Engineer: A methionine lying between two cysteines marks this site on the target, an HMA domain-containing protein from the Terrabacteria group. The binder is an antibody Fv.

The target sequence is: MKQVTLKIDGMKCGMCEAHINDNVRHLDGIKKVSSSHIKGTCQIVCEDNVSIEDIKGAITKDGYHVLDEESSPYEKKGLFARIFKK

The starting design is: VH: QVQLVQSGAEVKKPGASVKVSCKASGYTFTDYYIHWVRQAPGQGLEWMGYIQIRFGITKYNEKFKGKATMTSDTSASTAYMELSSLRSDDTAVYYCARPGGPSGVYFAYWGQGTTVTVSS VL: DIVMTQSPSTLSASVGDRVTITCKASQSVENILAWYQQKPGKAPKLLISDATTLQSGVPSRFSGSGSGTEFTLTISSLQPDDFATYFCQQLYGVPATFGQGTKLEIK

Folding the sequences together gives this model.
Amino acid sequence: MKQVTLKIDGMKCGMCEAHINDNVRHLDGIKKVSSSHIKGTCQIVCEDNVSIEDIKGAITKDGYHVLDEESSPYEKKGLFARIFKK
Amino acid sequence: QVQLVQSGAEVKKPGASVKVSCKASGYTFTDYYIHWVRQAPGQGLEWMGYIQIRFGITKYNEKFKGKATMTSDTSASTAYMELSSLRSDDTAVYYCARPGGPSGVYFAYWGQGTTVTVSS
Amino acid sequence: DIVMTQSPSTLSASVGDRVTITCKASQSVENILAWYQQKPGKAPKLLISDATTLQSGVPSRFSGSGSGTEFTLTISSLQPDDFATYFCQQLYGVPATFGQGTKLEIK
Repeated sequence: MKQVTLKIDGMKCGMCEAHINDNVRHLDGIKKVSSSHIKGTCQIVCEDNVSIEDIKGAITKDGYHVLDEESSPYEKKGLFARIFKK
Repeated sequence: QVQLVQSGAEVKKPGASVKVSCKASGYTFTDYYIHWVRQAPGQGLEWMGYIQIRFGITKYNEKFKGKATMTSDTSASTAYMELSSLRSDDTAVYYCARPGGPSGVYFAYWGQGTTVTVSS
Repeated sequence: DIVMTQSPSTLSASVGDRVTITCKASQSVENILAWYQQKPGKAPKLLISDATTLQSGVPSRFSGSGSGTEFTLTISSLQPDDFATYFCQQLYGVPATFGQGTKLEIK
């Protein structure tokens, strides 16, 4: 899995956050999505095969601008993963 | 220009359901959200939720989850809201509304309202 | 949920009066606030967005001010067409919430 962080222009409020999150969440392979109008960012955890251009498209079709993008590997964390670690 | 025309008044018994329509014209229907707002008699306005038309994505005010179902028919440029398991306190005027722009949030355009009366 | 409280609930005034309606938010909503006018049997009409931005076709006697938690709608010289109920609305948070309304009546 990967984590994608987008920098977004035009996100002014929690309703805007909700719109962006809902549009991104409807793409196949999205696991988590979180937007902050304070930080101007959207953070996405998704499968490695999810297109960043598709994520950006879901946001820009609502009239927002994506200013920057970062992608990094994401490791699932949890008690279950710790139990099987030998 | 931009116009939202809602279906006519409905009188229902408790336990029934009702489907209110909101026909849009004068703009590209798939580019904008449709919000639903209710107003009980003599009361203020309550935001019920929205539907993003392009992909049918919905978000509900938690108060109306399980009560309201929002859908659309893009070929008819029409949004719908269905209310299930009607009770007397569902008696209200129901409005559809559209923001001023695709990323806008303020309700610049409103339907005329649909009165739903639930009585035994 | 962000609670919006309007005052007064009812306001009696005469044509020509300057009237002020206040809206208080339970937490900061920045400037993400709208004012609507509603006449009996009609849908609300958007007057002001972003706390201060007058909508196209709305008379210049209407103005909005405030930010954060306190907001004001002012009508500088009341006209007969202005007797209506006024609502504020925040869209800073989800769910969007409205004030309970202020009914402006002829004295």

Analyst: Structures and binding outcomes alike are computed here, and none has been checked by experiment. Numbering is sequential along each chain, with no antibody scheme. Binder residues carry VH or VL, and each design is compared with its parent, the best design so far.

Engineer: If we swap in VL Leu91Lys, does the binder hold the target any differently?

Analyst: Yes, it is predicted to lose much of its hold. The CDR-L3 leucine rests against target Met15, whereas the lysine design has no reliable placement. A charge is probably unwelcome beside that nonpolar side chain.

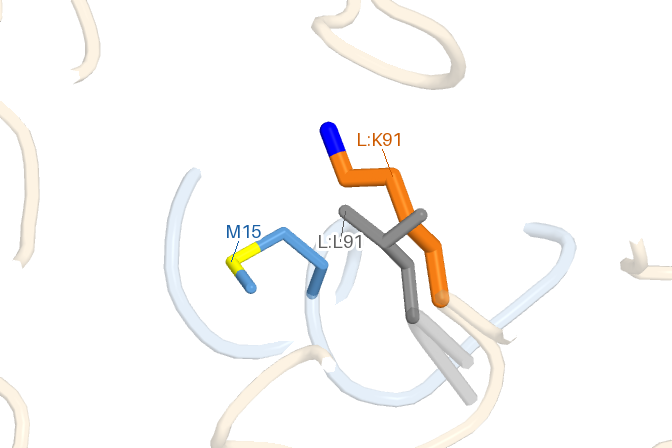
VL Leu91Lys beside target Met15, with the old side chain gray, the new one orange and target residues blue. In every panel, a dashed line is a polar contact in that particular model; the discussion ignores those that don't recur across predictions.

Engineer: Would you expect VH Pro102Gly to loosen the hold?

Analyst: Yes, the modelled hold loosens greatly. The proline only grazes target Asp62, so its contacts don't explain why the pose becomes uncertain with glycine. Proline restricts the backbone and glycine frees it, so CDR-H3 may lose a useful shape.

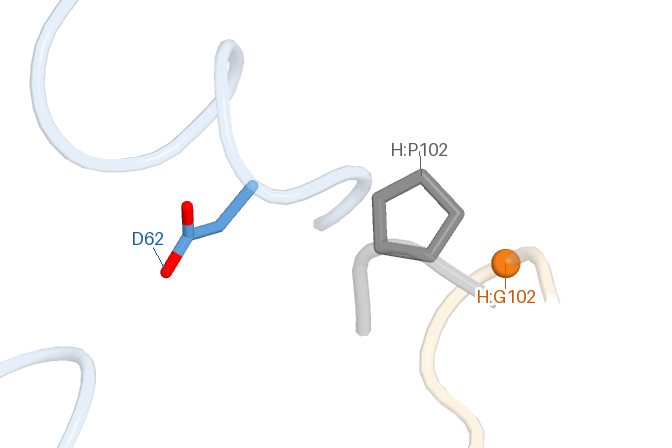
VH Pro102Gly near target Asp62, with the variant laid onto the parent's pose.

Engineer: Is VH His35Phe an improvement over the parent?

Analyst: No, it's a large predicted step backward. The histidine lightly touches target Met15 and His19, and with phenylalanine no dependable pose emerges. The larger ring, unable to hydrogen bond, may fit poorly beneath the binding loops.

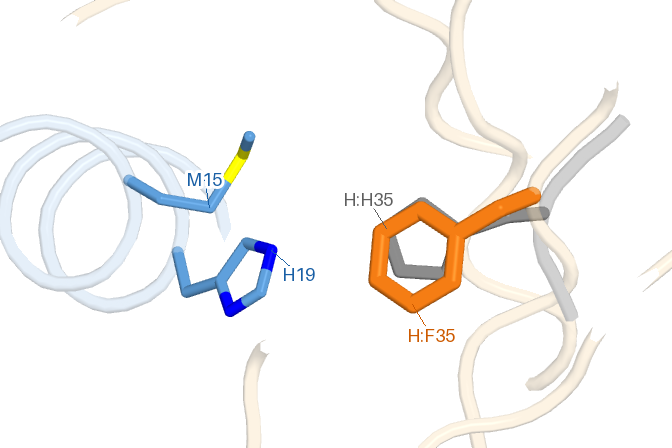
VH His35Phe with target Met15 and His19.

Engineer: Does VL Glu30Thr change how the binder holds on?

Analyst: Yes, it loses hold in the prediction. The glutamate brushes target Lys12, His37 and Ile38, while threonine keeps no steady contact. VL Tyr92 gains packing on target Cys13 and a hydrogen bond to His37, but that doesn't compensate. Glutamate's reach and negative charge may suit this edge near Lys12.

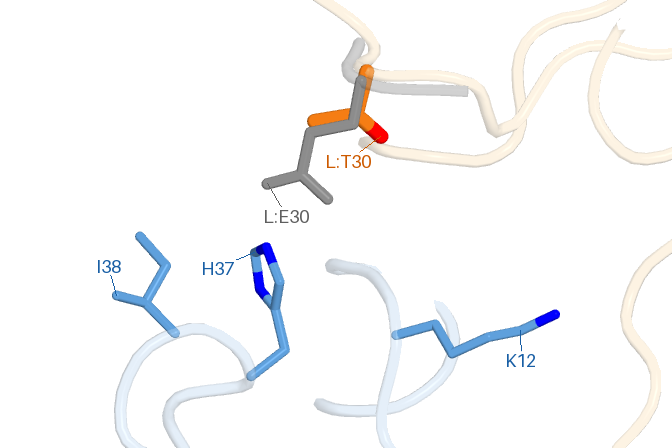
VL Glu30Thr with target Lys12, His37 and Ile38.

Engineer: Would VL Ile32Trp weaken the grip?

Analyst: Yes, the computed grip is far weaker. The CDR-L1 isoleucine lies against target Cys13, and the tryptophan design cannot be placed with confidence. Its broad indole ring is plausibly too large for the space.

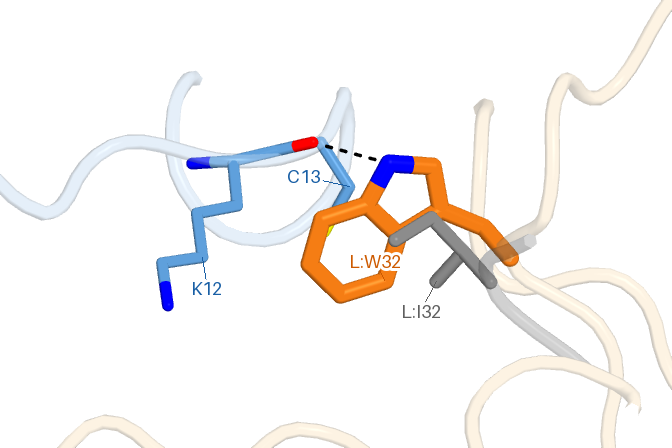
VL Ile32Trp beside target Lys12 and Cys13.

Engineer: Does VL Ile32Leu improve on the parent?

Analyst: No, predicted binding falls sharply. Packing on target Cys13 again gives way to an uncertain pose. Leucine matches isoleucine in size, so bulk alone cannot explain both results. The position seems to depend on shape, perhaps on isoleucine's branch next to the backbone.

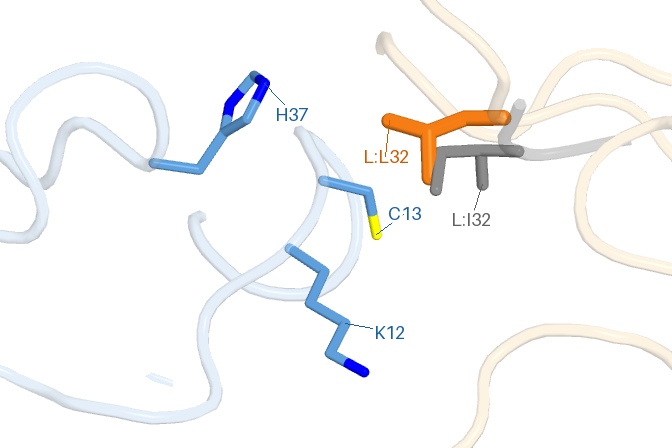
VL Ile32Leu with target Lys12, Cys13 and His37.

Engineer: With VH Tyr33Phe swapped in, is the hold any different?

Analyst: Yes, it is expected to be much weaker. The CDR-H1 tyrosine packs against target His19 and Asp62 and hydrogen bonds to Asn23 and Asp62. Phenylalanine lacks only the hydroxyl, yet yields no trustworthy pose, which suggests that this polar patch needs more than a ring.

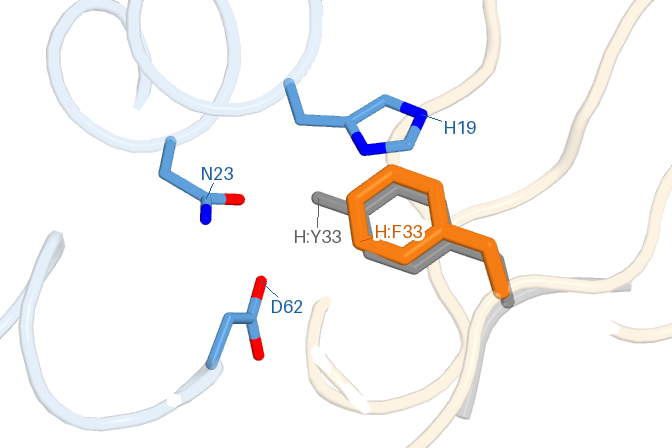
VH Tyr33Phe with target His19, Asn23 and Asp62.

Engineer: Would you expect VH Gln52Asn to loosen the hold?

Analyst: No, it tightens the predicted hold greatly, and this design becomes the parent. Glutamine barely meets target Asn23 and Asp62, while asparagine hydrogen bonds to both. The same amide on a shorter stem apparently lines up better. Nearby, VH Phe55 gains packing against target Asn23 and Ala58, and VH Tyr33 gives up its bond to Asn23.

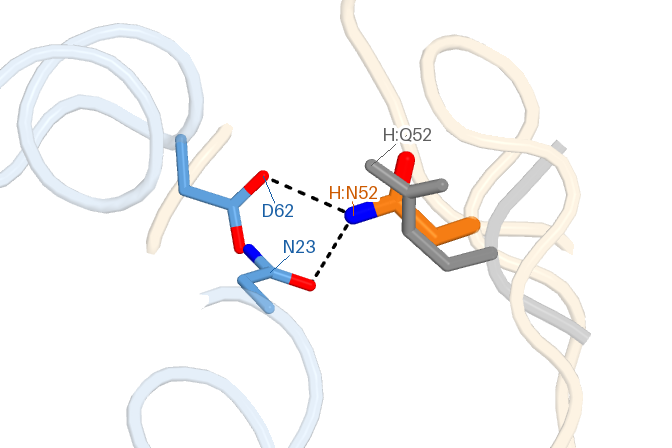
VH Gln52Asn with target Asn23 and Asp62.

Engineer: Is VH Asn52Lys an improvement over this new parent?

Analyst: No, it's a large step backward in modelled binding. Lysine keeps the hydrogen bond to target Asn23 but not the one to Asp62, despite their opposite charges. VH Tyr33 leaves Asp62 and bonds to target Asp22, and VH Arg54 comes off target Lys61. Gains such as VH Phe55 against target His26 don't make up for this. The long side chain seems to displace the interface.

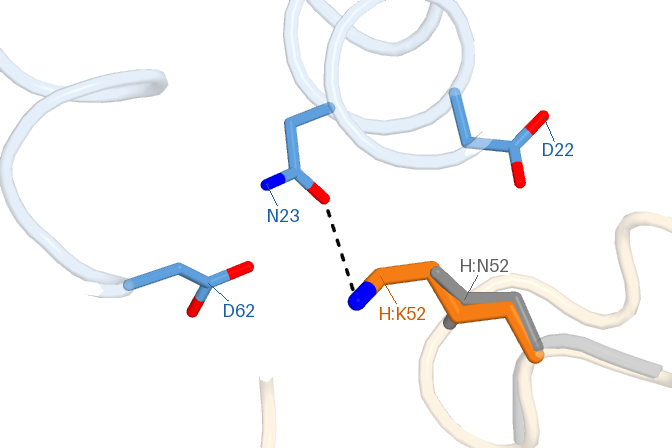
VH Asn52Lys with target Asp22, Asn23 and Asp62, the parent laid onto the new pose.

Engineer: If we put in VL Glu30Tyr, does the binder hold on differently?

Analyst: Yes, its computed hold weakens. In the current parent the glutamate hydrogen bonds to target His37, whereas tyrosine merely skims Ile38. VL Tyr92 again picks up target Cys13 and a bond to His37. Neither a small nor a large neutral replacement matches glutamate, which hints that the carboxylate matters.

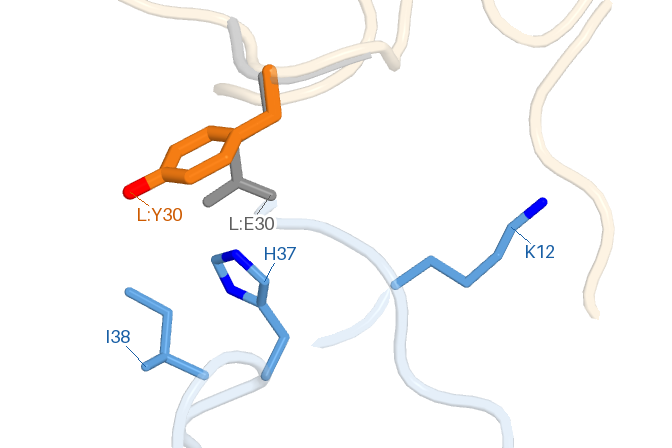
VL Glu30Tyr with target Lys12, His37 and Ile38.

Engineer: Should VH Tyr50Arg loosen the grip?

Analyst: Yes, severely, by prediction. This CDR-H2 tyrosine lies against target Met15 and His19 and hydrogen bonds to Asp22. Arginine could in principle pair with that aspartate, but the design finds no convincing pose. Losing the ring's packing is a likely cause.

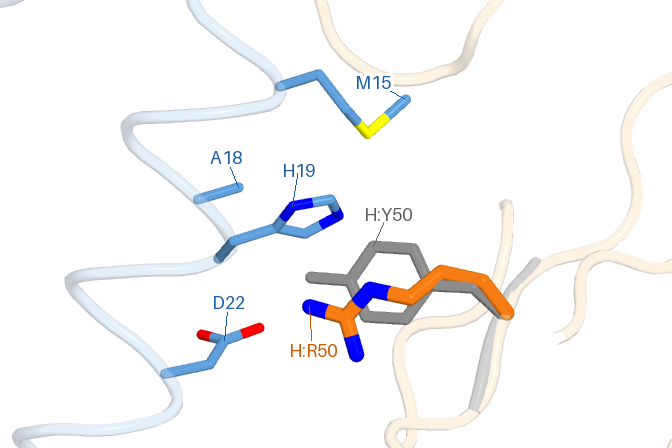
VH Tyr50Arg laid onto the parent's pose, with target Met15, Ala18, His19 and Asp22.

Engineer: Does VH Tyr33Ser do better than the parent?

Analyst: No, it is predicted to bind far worse. The tyrosine still packs against target His19 and Asp62 and bonds to Asp62, and serine leaves the complex unresolved. Taken with the phenylalanine result, this suggests that the position needs both the hydroxyl and the ring that carries it out to the target.

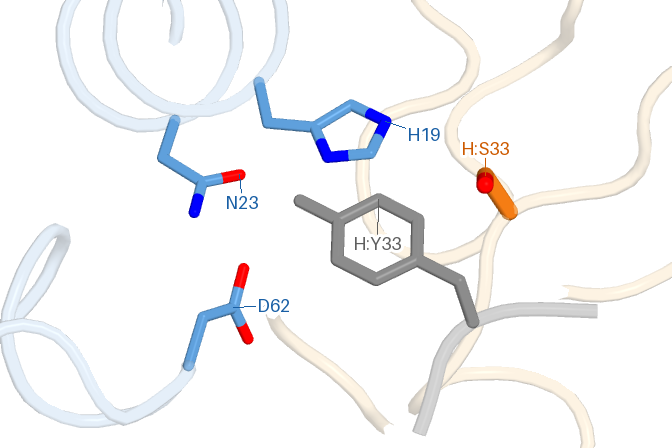
VH Tyr33Ser with target His19, Asn23 and Asp62.

Engineer: Does swapping in VL Leu91Pro alter the hold?

Analyst: Yes, it is predicted to hold on better, and it becomes the parent, keeping VH Asn52. The leucine by now only brushes target Cys13 and Met15, as does proline. The gain appears next door, where VL Tyr92 adds packing on Cys13 and a backbone-to-backbone hydrogen bond with Met15, although VH Tyr50 loses its bond to target Asp22. Proline may set CDR-L3 in a favorable shape while, unlike lysine, keeping the spot nonpolar.

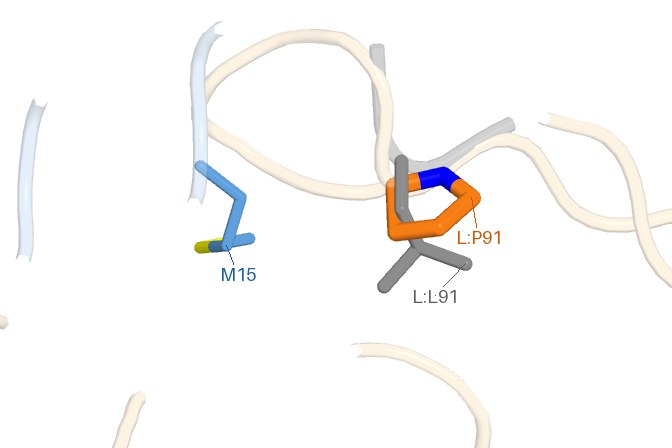
VL Leu91Pro beside target Met15.

Engineer: Would you expect a looser hold from VH Ser103Tyr?

Analyst: Yes, a much looser one is predicted. Both residues sit against target Gly63 and Tyr64, but tyrosine loses the main-chain hydrogen bond with Asp62. New bonds from VH Tyr50 to target Asp22 and from VH Arg54 to the backbone of target Lys61 don't rescue it. A small side chain probably lets the backbones approach closely.

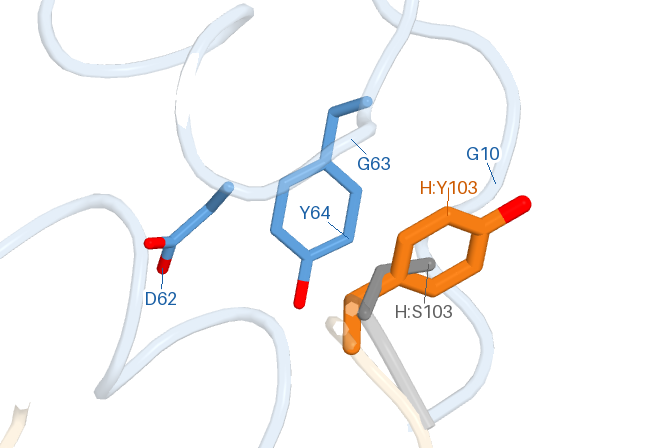
VH Ser103Tyr with target Gly10, Asp62, Gly63 and Tyr64.

Engineer: Is VH Asn52Asp an advance on the parent?

Analyst: No, it's a major setback for computed binding. Aspartate keeps asparagine's shape and its hydrogen bond to target Asn23, but loses the bond to Asp62 and puts a negative charge beside it. The other contacts stay the same, pointing to repulsion and the missing hydrogen bond donor.

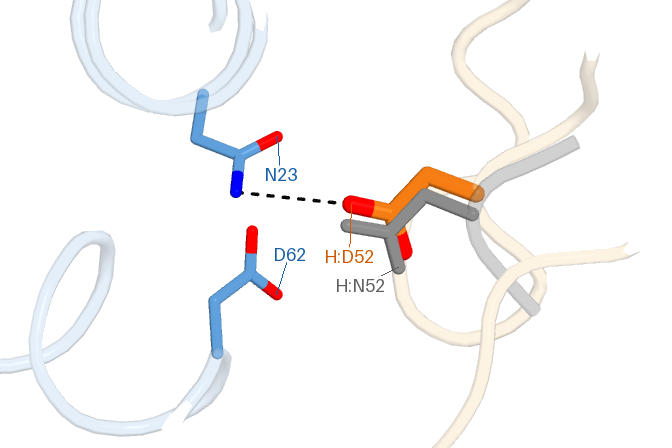
VH Asn52Asp with target Asn23 and Asp62.

Engineer: With VH Tyr50Ile, does the binder hold on any differently?

Analyst: Yes, it loses much of its modelled hold. The parent's tyrosine covers target Met15 and His19, now without bonding to Asp22, and isoleucine gives no settled pose. Being hydrophobic seems insufficient without the reach and flat face of the ring.

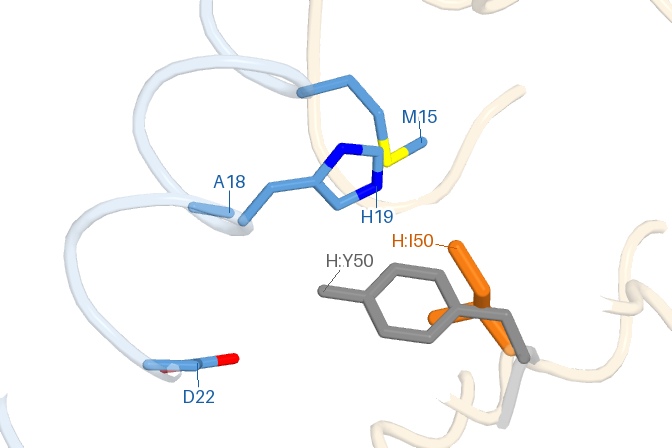
VH Tyr50Ile laid onto the parent's pose, with target Met15, Ala18, His19 and Asp22.

Engineer: Would VL Val94Tyr loosen the hold?

Analyst: Yes, it is expected to loosen greatly. Valine touches target Met15, and tyrosine reaches Ala18 as well, while VH Tyr50 gains bonds to target Asp22 and the Ala18 backbone. However, VH Val105 leaves target Met15, VH Ile57 leaves target Asn23, and VL Glu30 loses its bond to target His37. VH Lys59 also nears the like charge of target Arg25. The extra bulk appears to push the target out of position.

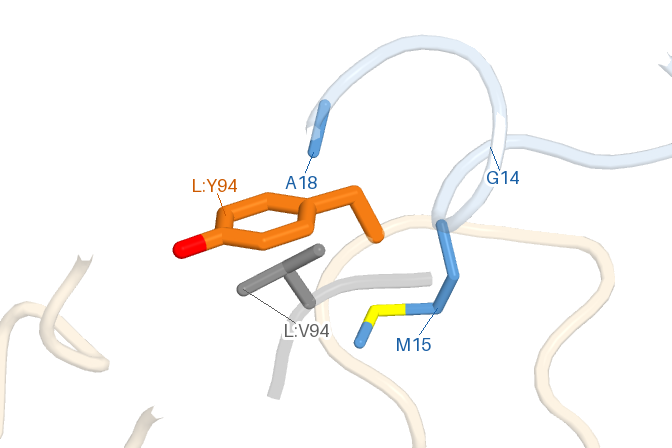
VL Val94Tyr with target Gly14, Met15 and Ala18.

Engineer: Is VH Tyr50Thr an improvement over the parent?

Analyst: No, it's a long step backward in predicted binding. The ring's contacts with target Met15 and His19 give way to an unreliable pose. Like arginine and isoleucine, threonine presumably cannot stand in for the aromatic surface.

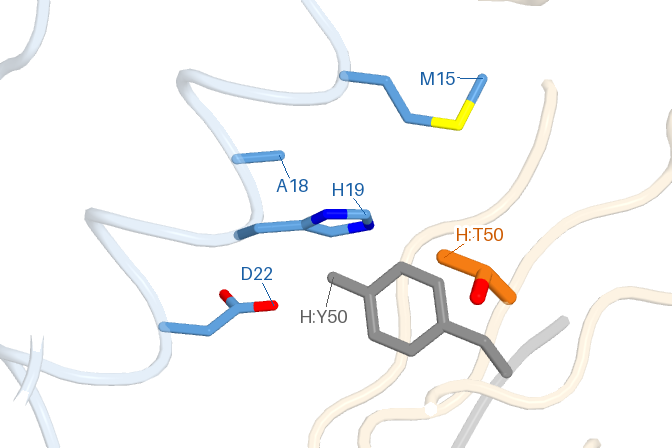
VH Tyr50Thr with target Met15, Ala18, His19 and Asp22.

Engineer: Which design comes out best overall?

Analyst: The one carrying VH Gln52Asn and VL Leu91Pro. It is predicted to bind far better than the start, and its interface is modelled with confidence.

Its sequence is: VH: QVQLVQSGAEVKKPGASVKVSCKASGYTFTDYYIHWVRQAPGQGLEWMGYINIRFGITKYNEKFKGKATMTSDTSASTAYMELSSLRSDDTAVYYCARPGGPSGVYFAYWGQGTTVTVSS VL: DIVMTQSPSTLSASVGDRVTITCKASQSVENILAWYQQKPGKAPKLLISDATTLQSGVPSRFSGSGSGTEFTLTISSLQPDDFATYFCQQPYGVPATFGQGTKLEIK

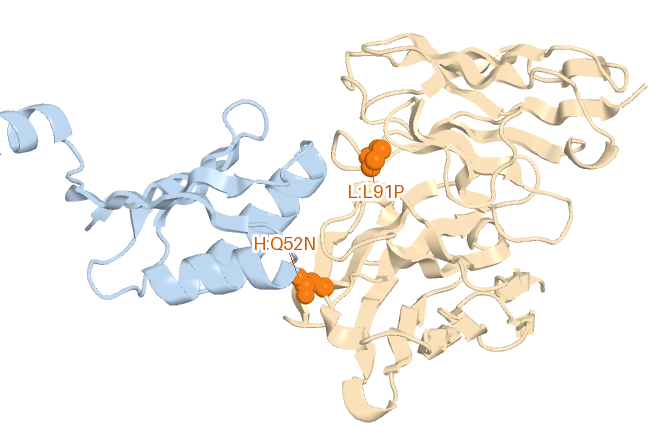
The final complex, with the target pale blue, the binder pale orange and the side chains from VH Gln52Asn and VL Leu91Pro as orange spheres.

Engineer: So what does this target want from a binder?

Analyst: Around target Cys13 and Met15, the predictions favor a closely fitted, largely nonpolar surround. That means an aromatic ring at VH Tyr50, which also covers target His19, and compact branched side chains at VL Ile32, VL Val94 and VH Val105, though the last has no replacement to compare. VL Pro91 seems to help VL Tyr92 pair its backbone with target Gly14 and Met15.

Around target Asn23 and Asp62, they favor precisely placed hydrogen bonds: a short neutral amide at VH Asn52, both ring and hydroxyl at VH Tyr33, and a small residue at VH Ser103. At the edge, they prefer acidic VL Glu30 beside target His37. VH Arg54, Phe55 and Ile57 add packing, and VH Lys59 forms a salt bridge with target Asp22, but no design isolates their worth.

The predictions argue against a positive charge beside target Met15, either charge at VH position 52, and bulky rings in place of the compact contact residues. They also favor keeping VH His35 and VH Pro102, even though these hardly touch the target.